# A nanobody against a ribonucleotide reductase stimulatory protein

The target is a ribonucleotide reductase stimulatory protein from Lactobacillales, or possibly one domain of it.

Target sequence: MKVVYFTVTGQTRRFVKKLAVSDPYEIDGIDPEHEVNEPFVLIVPSYSDPAITEPVDEFLSYGTNSKNLKGIVGNGNRNFAELFIITAKELAHKYQKPIIYAFEFNGTPRDVENFRKAVKKLES

Starting nanobody: QLQLVESGGGLVQAGGSMRLSCAASGSISGYIMGWHRQAPGKQRELVAAIKNGFTSYDDSVKGRFTISRDNTKNTVYLQMNSLKVEDTAVYYCARAGPYDNEPEYWGQGTQVTVSS

Predicted structure:
């Protein structure tokens, strides 16, 4: 499964490095219009200001990307209780795709294991 | 500088209802907005939060309180029903900062007193 991700502070990139997947794609915050021509999962951090994650929406709306999106993974903090991973929840609602996993900050070894299980379940 | 001004607090009997308002000096569209409360001798706690169509509530207020907003008026509301003496507190409106999802802007607070 192709991994596509966005990061602002590098926390999401640190998690993706722990996954040790081949050729992950990082969404460019300046030039997000890039087509991913294969099934992928998206890992996205959550922020209150919608402008911060606008490049993710631009990426998903570009070309065939929304059709190839199979699942969303959110990372964030739990400061607002059930609104943690709010960006992932908003994107899942907009594009009608499932949230398959969620973790805090850059994730733990258990988060890496659970991510792999969630992706494998999605592929079956 | 965003300013938040709460109103609608006061004295109410237990079992009663009250609606709080929070007027913002600028746009709140898309941001996380929250209501917090601080009872005497206690720490300030999150009561309810909203972002777009998504809401969250503390367990002690679920089913009794409703957070809502009107983006055309830059106003957030807290409808409080079935009020209890334990709901007595100063209620604060807050907006999250853009990056860390922590409250950054606070109102001055409005007192809610629930009498038995």
């Amino acid at each position: 499964m192709k991994v596509v991700y966005f990061t602002v502070t590098g926390q999401t990139r640190r998690f993706v490095k722990k996954l040790a997947v081949s050729d992950p794609y990082e969404i460019d915050g300046i030039d997000p219009e890039h087509e991913v021509n294969e099934p992928f999962v998206l890992i996205v951090p959550s922020y209150s200001d919608p402008a911060i994650t606008e490049p993710v929406d631009e990426f998903l709306s570009y070309g065939t990307n929304s059709k190839n999106l199979k699942g969303i993974v959110g990372n964030g903090n739990r400061n607002f209780a059930e609104l943690f991973i709010i960006t992932a929840k908003e994107l899942a609602h907009k594009y009608q795709k499932p949230i398959i996993y969620a973790f805090e900050f850059n994730g733990t070894p258990r988060d890496v294991e659970n991510f792999r299980k969630a992706v494998k379940k999605l592929e079956s | 500088q965003l300013q938040l001004v709460e109103s609608g607090g006061g004295l109410v009997q237990a079992g009663g209802s009250m609606r709080l308002s929070c007027a913002a000096s600028g746009s709140i569209s898309g941001y996380i907005m929250g209501w917090h409360r601080q009872a005497p001798g206690k720490q300030r706690e999150l009561v309810a939060a909203i972002k777009n169509g998504f809401t969250s509530y503390d367990d002690s207020v679920k089913g009794r309180f409703t957070i809502s907003r009107d983006n055309t008026k830059n106003t957030v509301y807290l409808q409080m029903n079935s009020l209890k003496v334990e709901d007595t507190a100063v209620y604060y409106c807050a907006r999250a900062g853009p990056y860390d999802n922590e409250p950054e802007y606070w109102g001055q607070g409005t007192q809610v007193t629930v009498s038995s």

The site spans two target loops, S46 to D49 and N77 to A81, and neighbouring helices that carry P50, I52 and the stretch from E82 to H93. At the start, the binder's CDR1 lies against target S48, D49, F80 and L83. CDR2 runs along the helix bearing E82, I86, K89 and E90, and CDR3 meets both loops. Numbering is sequential along each chain and follows no antibody scheme.

However plausible, all structures and binding effects here are computed, not measured. Each step mutates the working design, the best so far, and only improvements carry forward.

## CDR1, CDR2 and the surface around target L83

Step 1 combines Y31D and I32V, which are predicted to make the binder less potent than the working design. Binder Y31 hydrogen-bonds to target D49, while I32 rests against target S48, F80 and L83. The variant has no reliable pose, so its contacts are unknown. An aspartate may repel D49, and valine may cover the hydrophobic patch less fully.

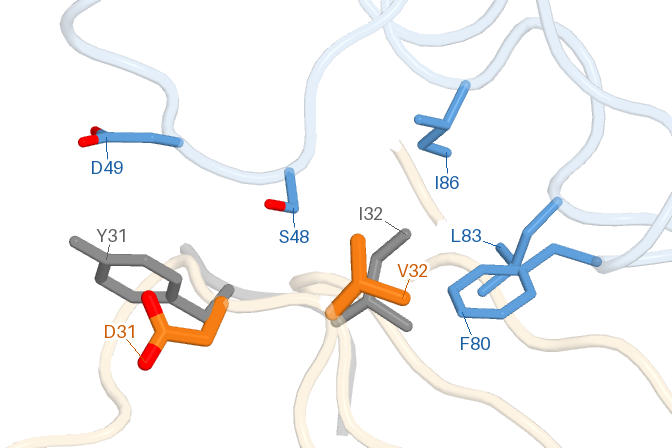
Y31D and I32V near target S48, D49, F80 and L83, with old side chains gray, new ones orange and target residues blue. These views use one predicted model apiece and draw its polar contacts as dashes; some don't hold up in repeat predictions, and the text doesn't count them.

For step 2, with N52G, S56E and G97S, we'd expect weaker binding than the working design's. Binder N52 hydrogen-bonds to target E90 and S56 to the backbone of target E82, while G97 only grazes target S48. The variant cannot be placed with confidence. Glutamate beside E82 is a plausible liability, but the mutations cannot be separated.

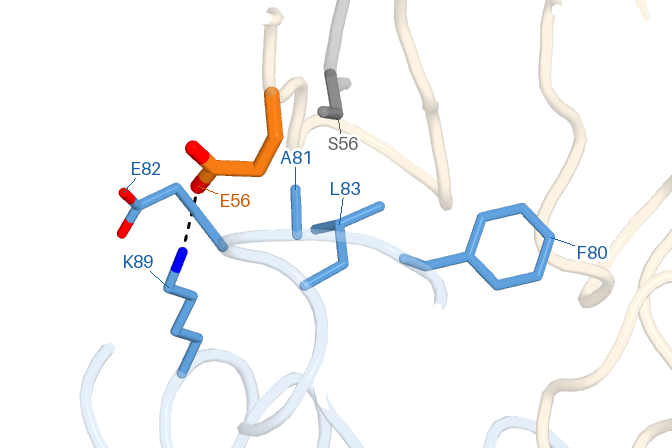
S56E with target F80, A81, E82, L83 and K89.

Step 3, S56R alone, registers as a predicted regression. The serine sits against target E82 and L83, bonded to the E82 backbone. Arginine could in principle pair with that glutamate, yet no dependable pose emerges. A complementary charge apparently does not suffice here.

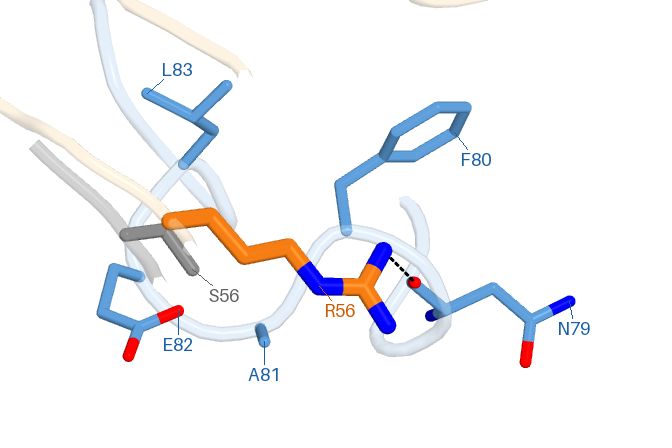
S56R beside the target stretch from N79 to L83.

## The target loops at S48 and N77

Step 4 makes I32H, Y99M and D100Q, and the computed call is worse. Binder I32 contacts target F80 and L83, Y99 lies against target Y47 and I52, and D100 makes a backbone hydrogen bond to target N77. The new arrangement is uncertain. A polar ring on the hydrophobic patch or the loss of the aromatic at 99 could each be costly.

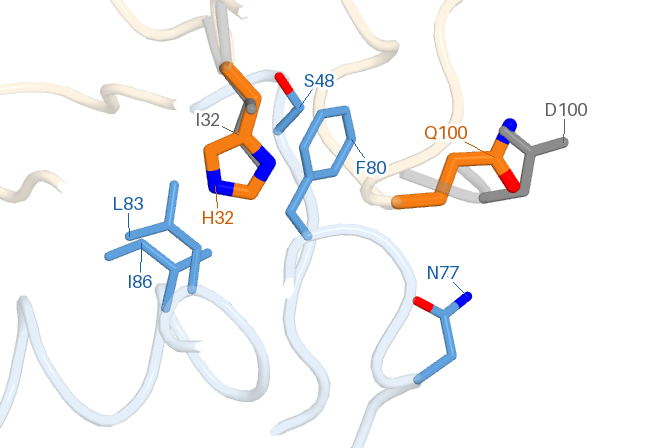
I32H and D100Q laid onto the earlier design's pose, with target S48, N77, F80 and L83.

In step 5, D100N is predicted to make the binder more potent, and it joins the working design. The backbone hydrogen bond to target N77 is present before and after, so the contacts do not explain the gain. Removing a negative charge while keeping the shape may lower the cost of shedding water.

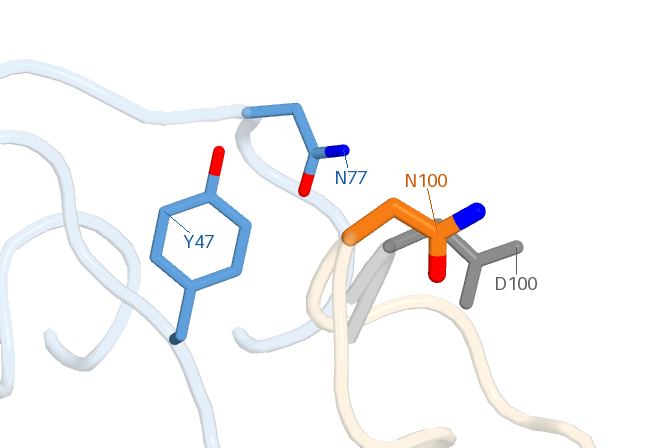
D100N with target Y47 and N77.

For Y31R, step 6, we'd expect binding on par with the working design's, so tyrosine stays. Arginine replaces the hydrogen bond to target D49 with a salt bridge and gives up contact with S48. Binder P98 gains a backbone bond with D49, while N101 loses its bond to target S46. These exchanges seem to cancel.

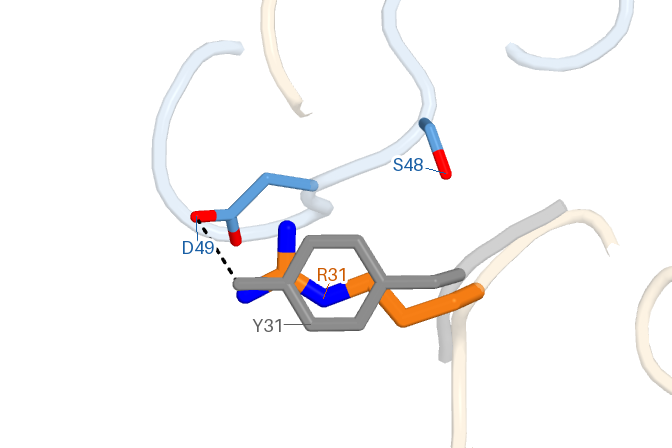
Y31R with target S48 and D49.

## The hydrophobic contacts at target Y47 and F80

Step 7, with I32M, F54E and Y99I, comes in as a large predicted regression. Binder I32 touches target S48 and F80, F54 lies along target I86, K89 and E90, and Y99 covers target Y47 and I52. No trustworthy pose remains. Three packing contacts change together, two of them losing a ring, so no single mutation takes the blame.

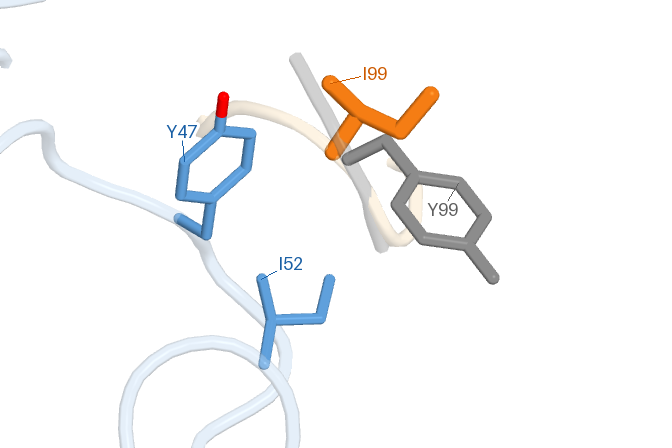
Y99I laid onto the earlier design's pose, with target Y47 and I52.

Step 8 pairs I32M with E102N, and the prediction is far worse. Binder I32 sits against target F80 and E102 against target N79, but the variant's position is unresolved. Flexible methionine may fit less well than branched isoleucine, although it is never tested alone.

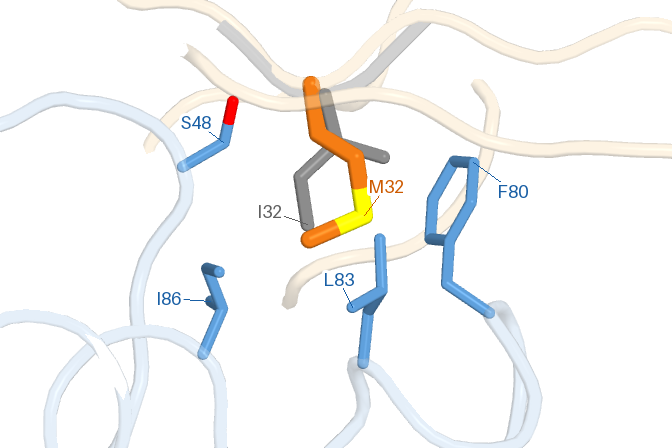
I32M with target S48, F80, L83 and I86.

In step 9, A49H and N101H are expected to leave the binder far less potent. Binder A49 meets target F80, and N101 hydrogen-bonds to the backbone of target S46 and S48. The variant finds no convincing pose. Both original residues are compact, so either site may lack room for a ring.

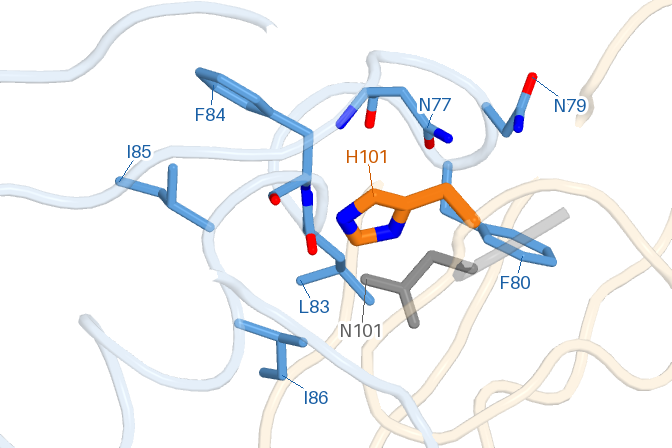
N101H laid onto the earlier design's pose, with target N77, N79, F80 and L83 to I86.

## The rim at target H93 and P50

For G53I, step 10, we'd expect about the same binding, and glycine stays. Binder G53 has no steady target contact, whereas isoleucine reaches target H93, as F54 now does too. Binder Y99 meanwhile loses target Y47, which may offset the added packing.

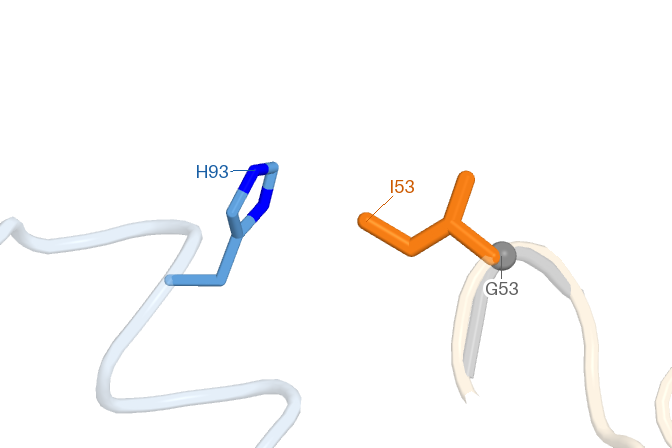
G53I with target H93.

Step 11, with G30Y, Y99F and E102A, registers as a predicted improvement, and all three carry forward. Binder Y30 settles against target P50, which glycine only brushes. F99 keeps target I52 but not Y47, and A102 largely withdraws from target N79. Elsewhere, binder F54 gains target H93, while Y31 loses packing with D49, I32 with S48, and N52 its bond to E90. An aromatic ring against proline is favorable chemistry, but its contribution is not isolated.

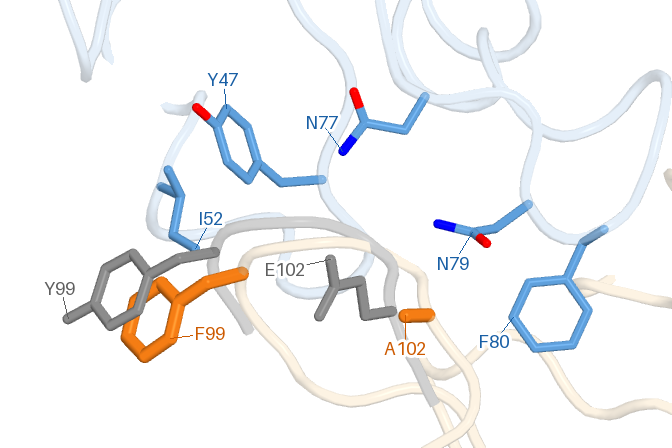
Y99F and E102A with target Y47, I52, N77, N79 and F80.

Step 12 makes Y30N and A49V, and the modelled call is worse. Binder N30 still touches target P50, and V49 adds target L83 to its contact with F80. However, binder I32 and S56 both lose L83. Valine may crowd its neighbours, or asparagine may be a poorer partner for proline.

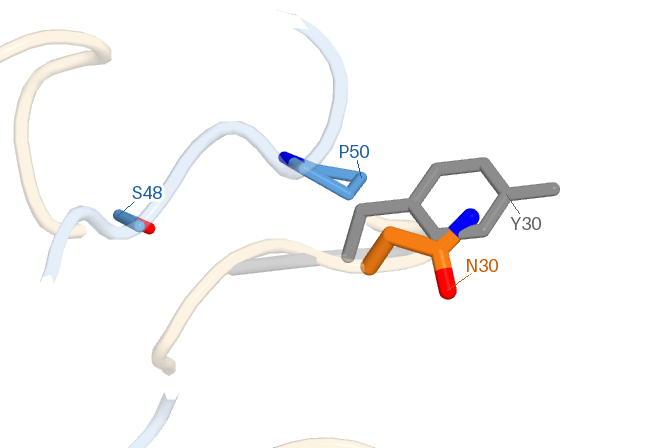
Y30N with target S48 and P50.

## The target's E90 helix and neighbouring S48 loop

In step 13, I32E and K51H are predicted to make the binder far less potent. Binder I32 now lies on target F80, L83 and I86, while K51 forms a salt bridge with target E90 and bonds to the S48 backbone. The variant has no credible placement. Burying a carboxylate is probably costly, and a shorter, mostly neutral histidine is unlikely to reproduce the lysine's links.

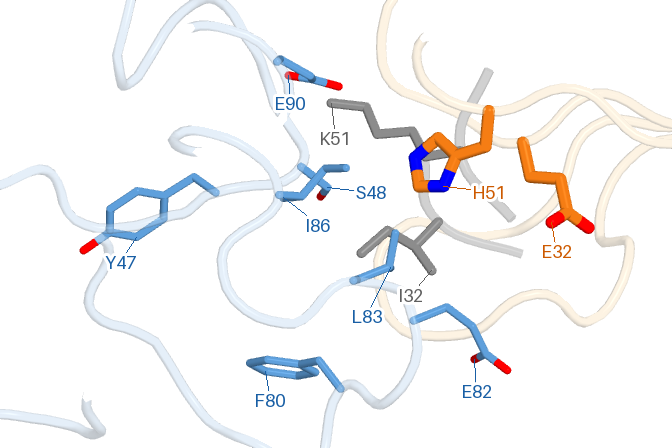
I32E and K51H with target S48, F80, L83, I86 and E90.

For P98A, step 14, expected binding is level with the working design's, so proline stays. Binder P98 makes backbone hydrogen bonds with target S48 and D49, whereas alanine only skims that loop and target I52. Those bonds appear dispensable in this setting.

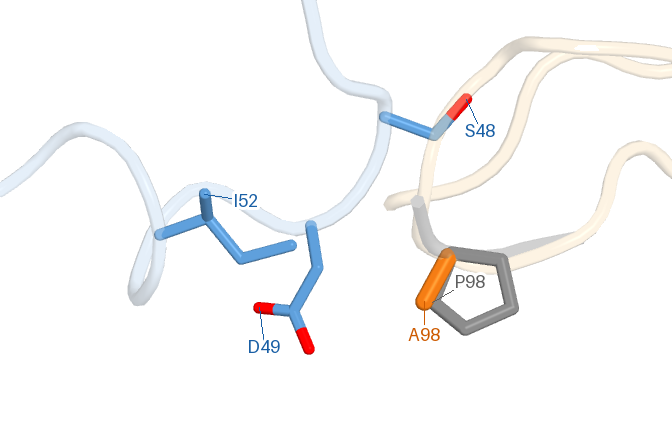
P98A with target S48, D49 and I52.

Step 15, F54E alone, is a large predicted regression. The binder's phenylalanine spans target I86, K89, E90 and H93. Glutamate keeps only I86 and K89 and forms no salt bridge with the lysine. A new contact between binder A102 and target N79 does not compensate. The likely costs are lost ring packing and a negative charge near E90.

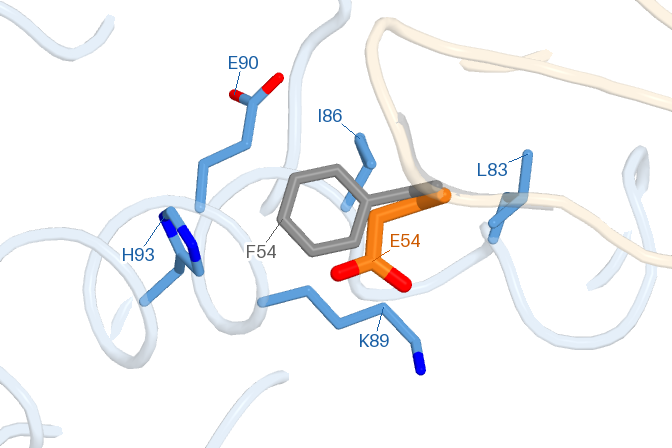
F54E with target L83, I86, K89, E90 and H93.

Step 16 pairs G53I with S56Y, and the computed call is better, so both are kept. Binder I53 again reaches target H93. Y56 trades the serine's backbone bond to target E82 and its L83 contact for packing against A81 and E82, while binder L46 loses A81. G53I alone is neutral in step 10, which points toward the tyrosine or the pairing, though the background has changed. A flat, uncharged ring may suit this surface where long charged chains do not.

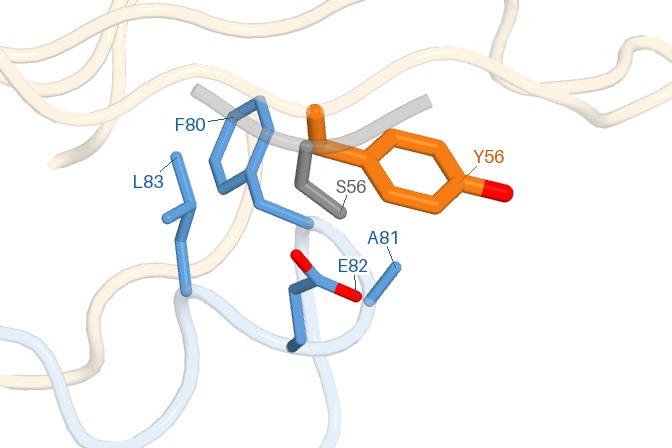
S56Y with target F80, A81, E82 and L83.

## Between target S48 and I86

In step 17, Y31H and I32V are predicted to leave the binder far less potent. Histidine all but loses the tyrosine's contact with target S48, and valine keeps target F80 and I86 but drops L83. Binder N101 gives up target Y47 and the S48 backbone for a bond to the L83 backbone, and A102 gains target N79. Modest CDR1 substitutions thus seem able to unsettle CDR3.

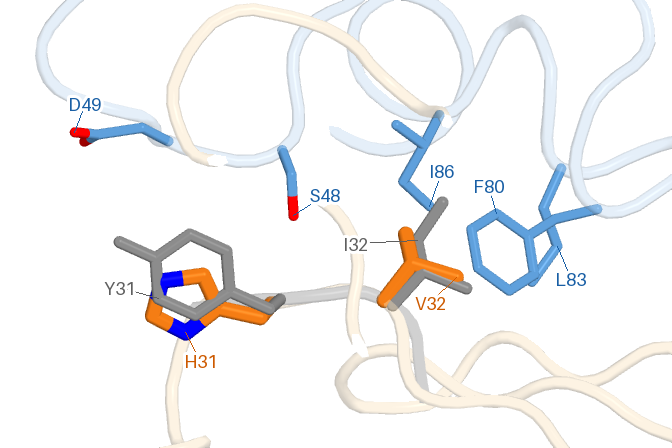
Y31H and I32V with target S48, D49, F80, L83 and I86.

For step 18, with Y30G, K51H and N101Y, we'd expect far weaker binding. The mutations remove the ring on target P50, the lysine linking target S48 and E90, and the asparagine bonded to both backbone and side chain of S48. The resulting pose is too uncertain to show which loss matters most.

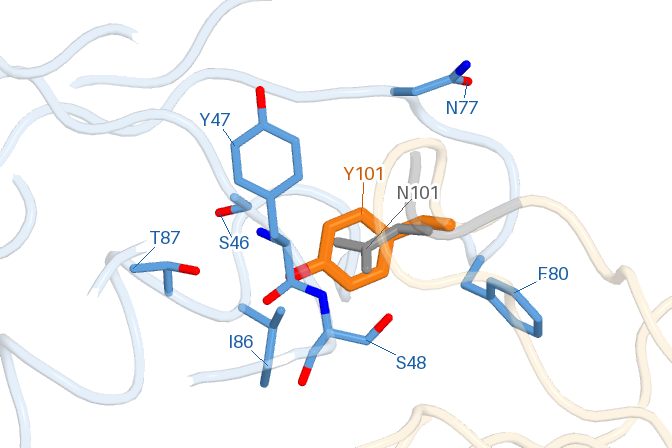
N101Y with target S46, Y47, S48, N77 and F80.

Step 19, with Y31A and F54W, comes in as a large predicted regression. Alanine scarcely reaches target S48, where tyrosine packs, while tryptophan retains the phenylalanine's partners. Binder A102 gains target N79, but I32 loses target L83, A49 loses F80, and N101 loses a hydrogen bond to S48. A gap at 31 or extra bulk at 54 may shift the whole interface.

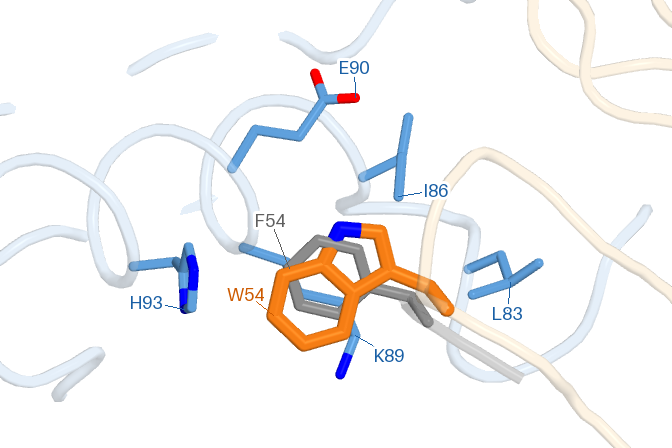
F54W with target L83, I86, K89, E90 and H93.

## The interface as a whole

The best design is that of step 16, carrying G30Y, G53I, S56Y, Y99F, D100N and E102A. It is predicted to bind far better than the start, with moderate confidence in its modelled interface.

Final sequence: QLQLVESGGGLVQAGGSMRLSCAASGSISYYIMGWHRQAPGKQRELVAAIKNIFTYYDDSVKGRFTISRDNTKNTVYLQMNSLKVEDTAVYYCARAGPFNNAPEYWGQGTQVTVSS

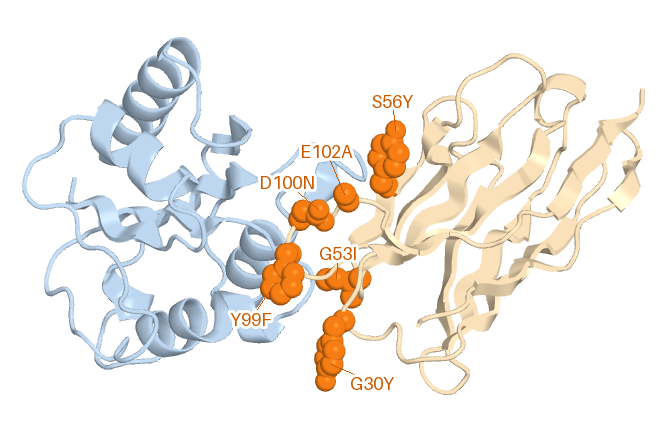
The final complex, with the target pale blue, the binder pale orange and side chains that differ from the start as orange spheres.

The predictions favor a hydrophobic centre, with binder I32 on target F80, L83 and I86, and binder L46, A49, A96 and P103 around F80. Along the target helix, they favor phenylalanine at binder 54 and a lysine at 51 that links target E90 to S48. At the S48 loop, they favor tyrosine at binder 31 and a compact hydrogen-bonding asparagine at 101. Every variant altering I32, A49, K51 or N101 fares worse, though always alongside other mutations. Among these anchors, only F54 has a loss traced to it alone.

The predicted gains lie around that centre and mostly come in groups: binder Y30 on target P50, F99 on target Y47 and I52 in the final model, I53 on H93, Y56 on A81 and E82, and uncharged residues at binder 100 and 102. Arginine at 31 and alanine at 98 appear tolerated. The predictions argue most directly against glutamate at binder 54 and arginine at 56. More tentatively, they discourage acids facing target D49 or E82, replacements for binder I32, and added bulk at binder 49, 54 or 101.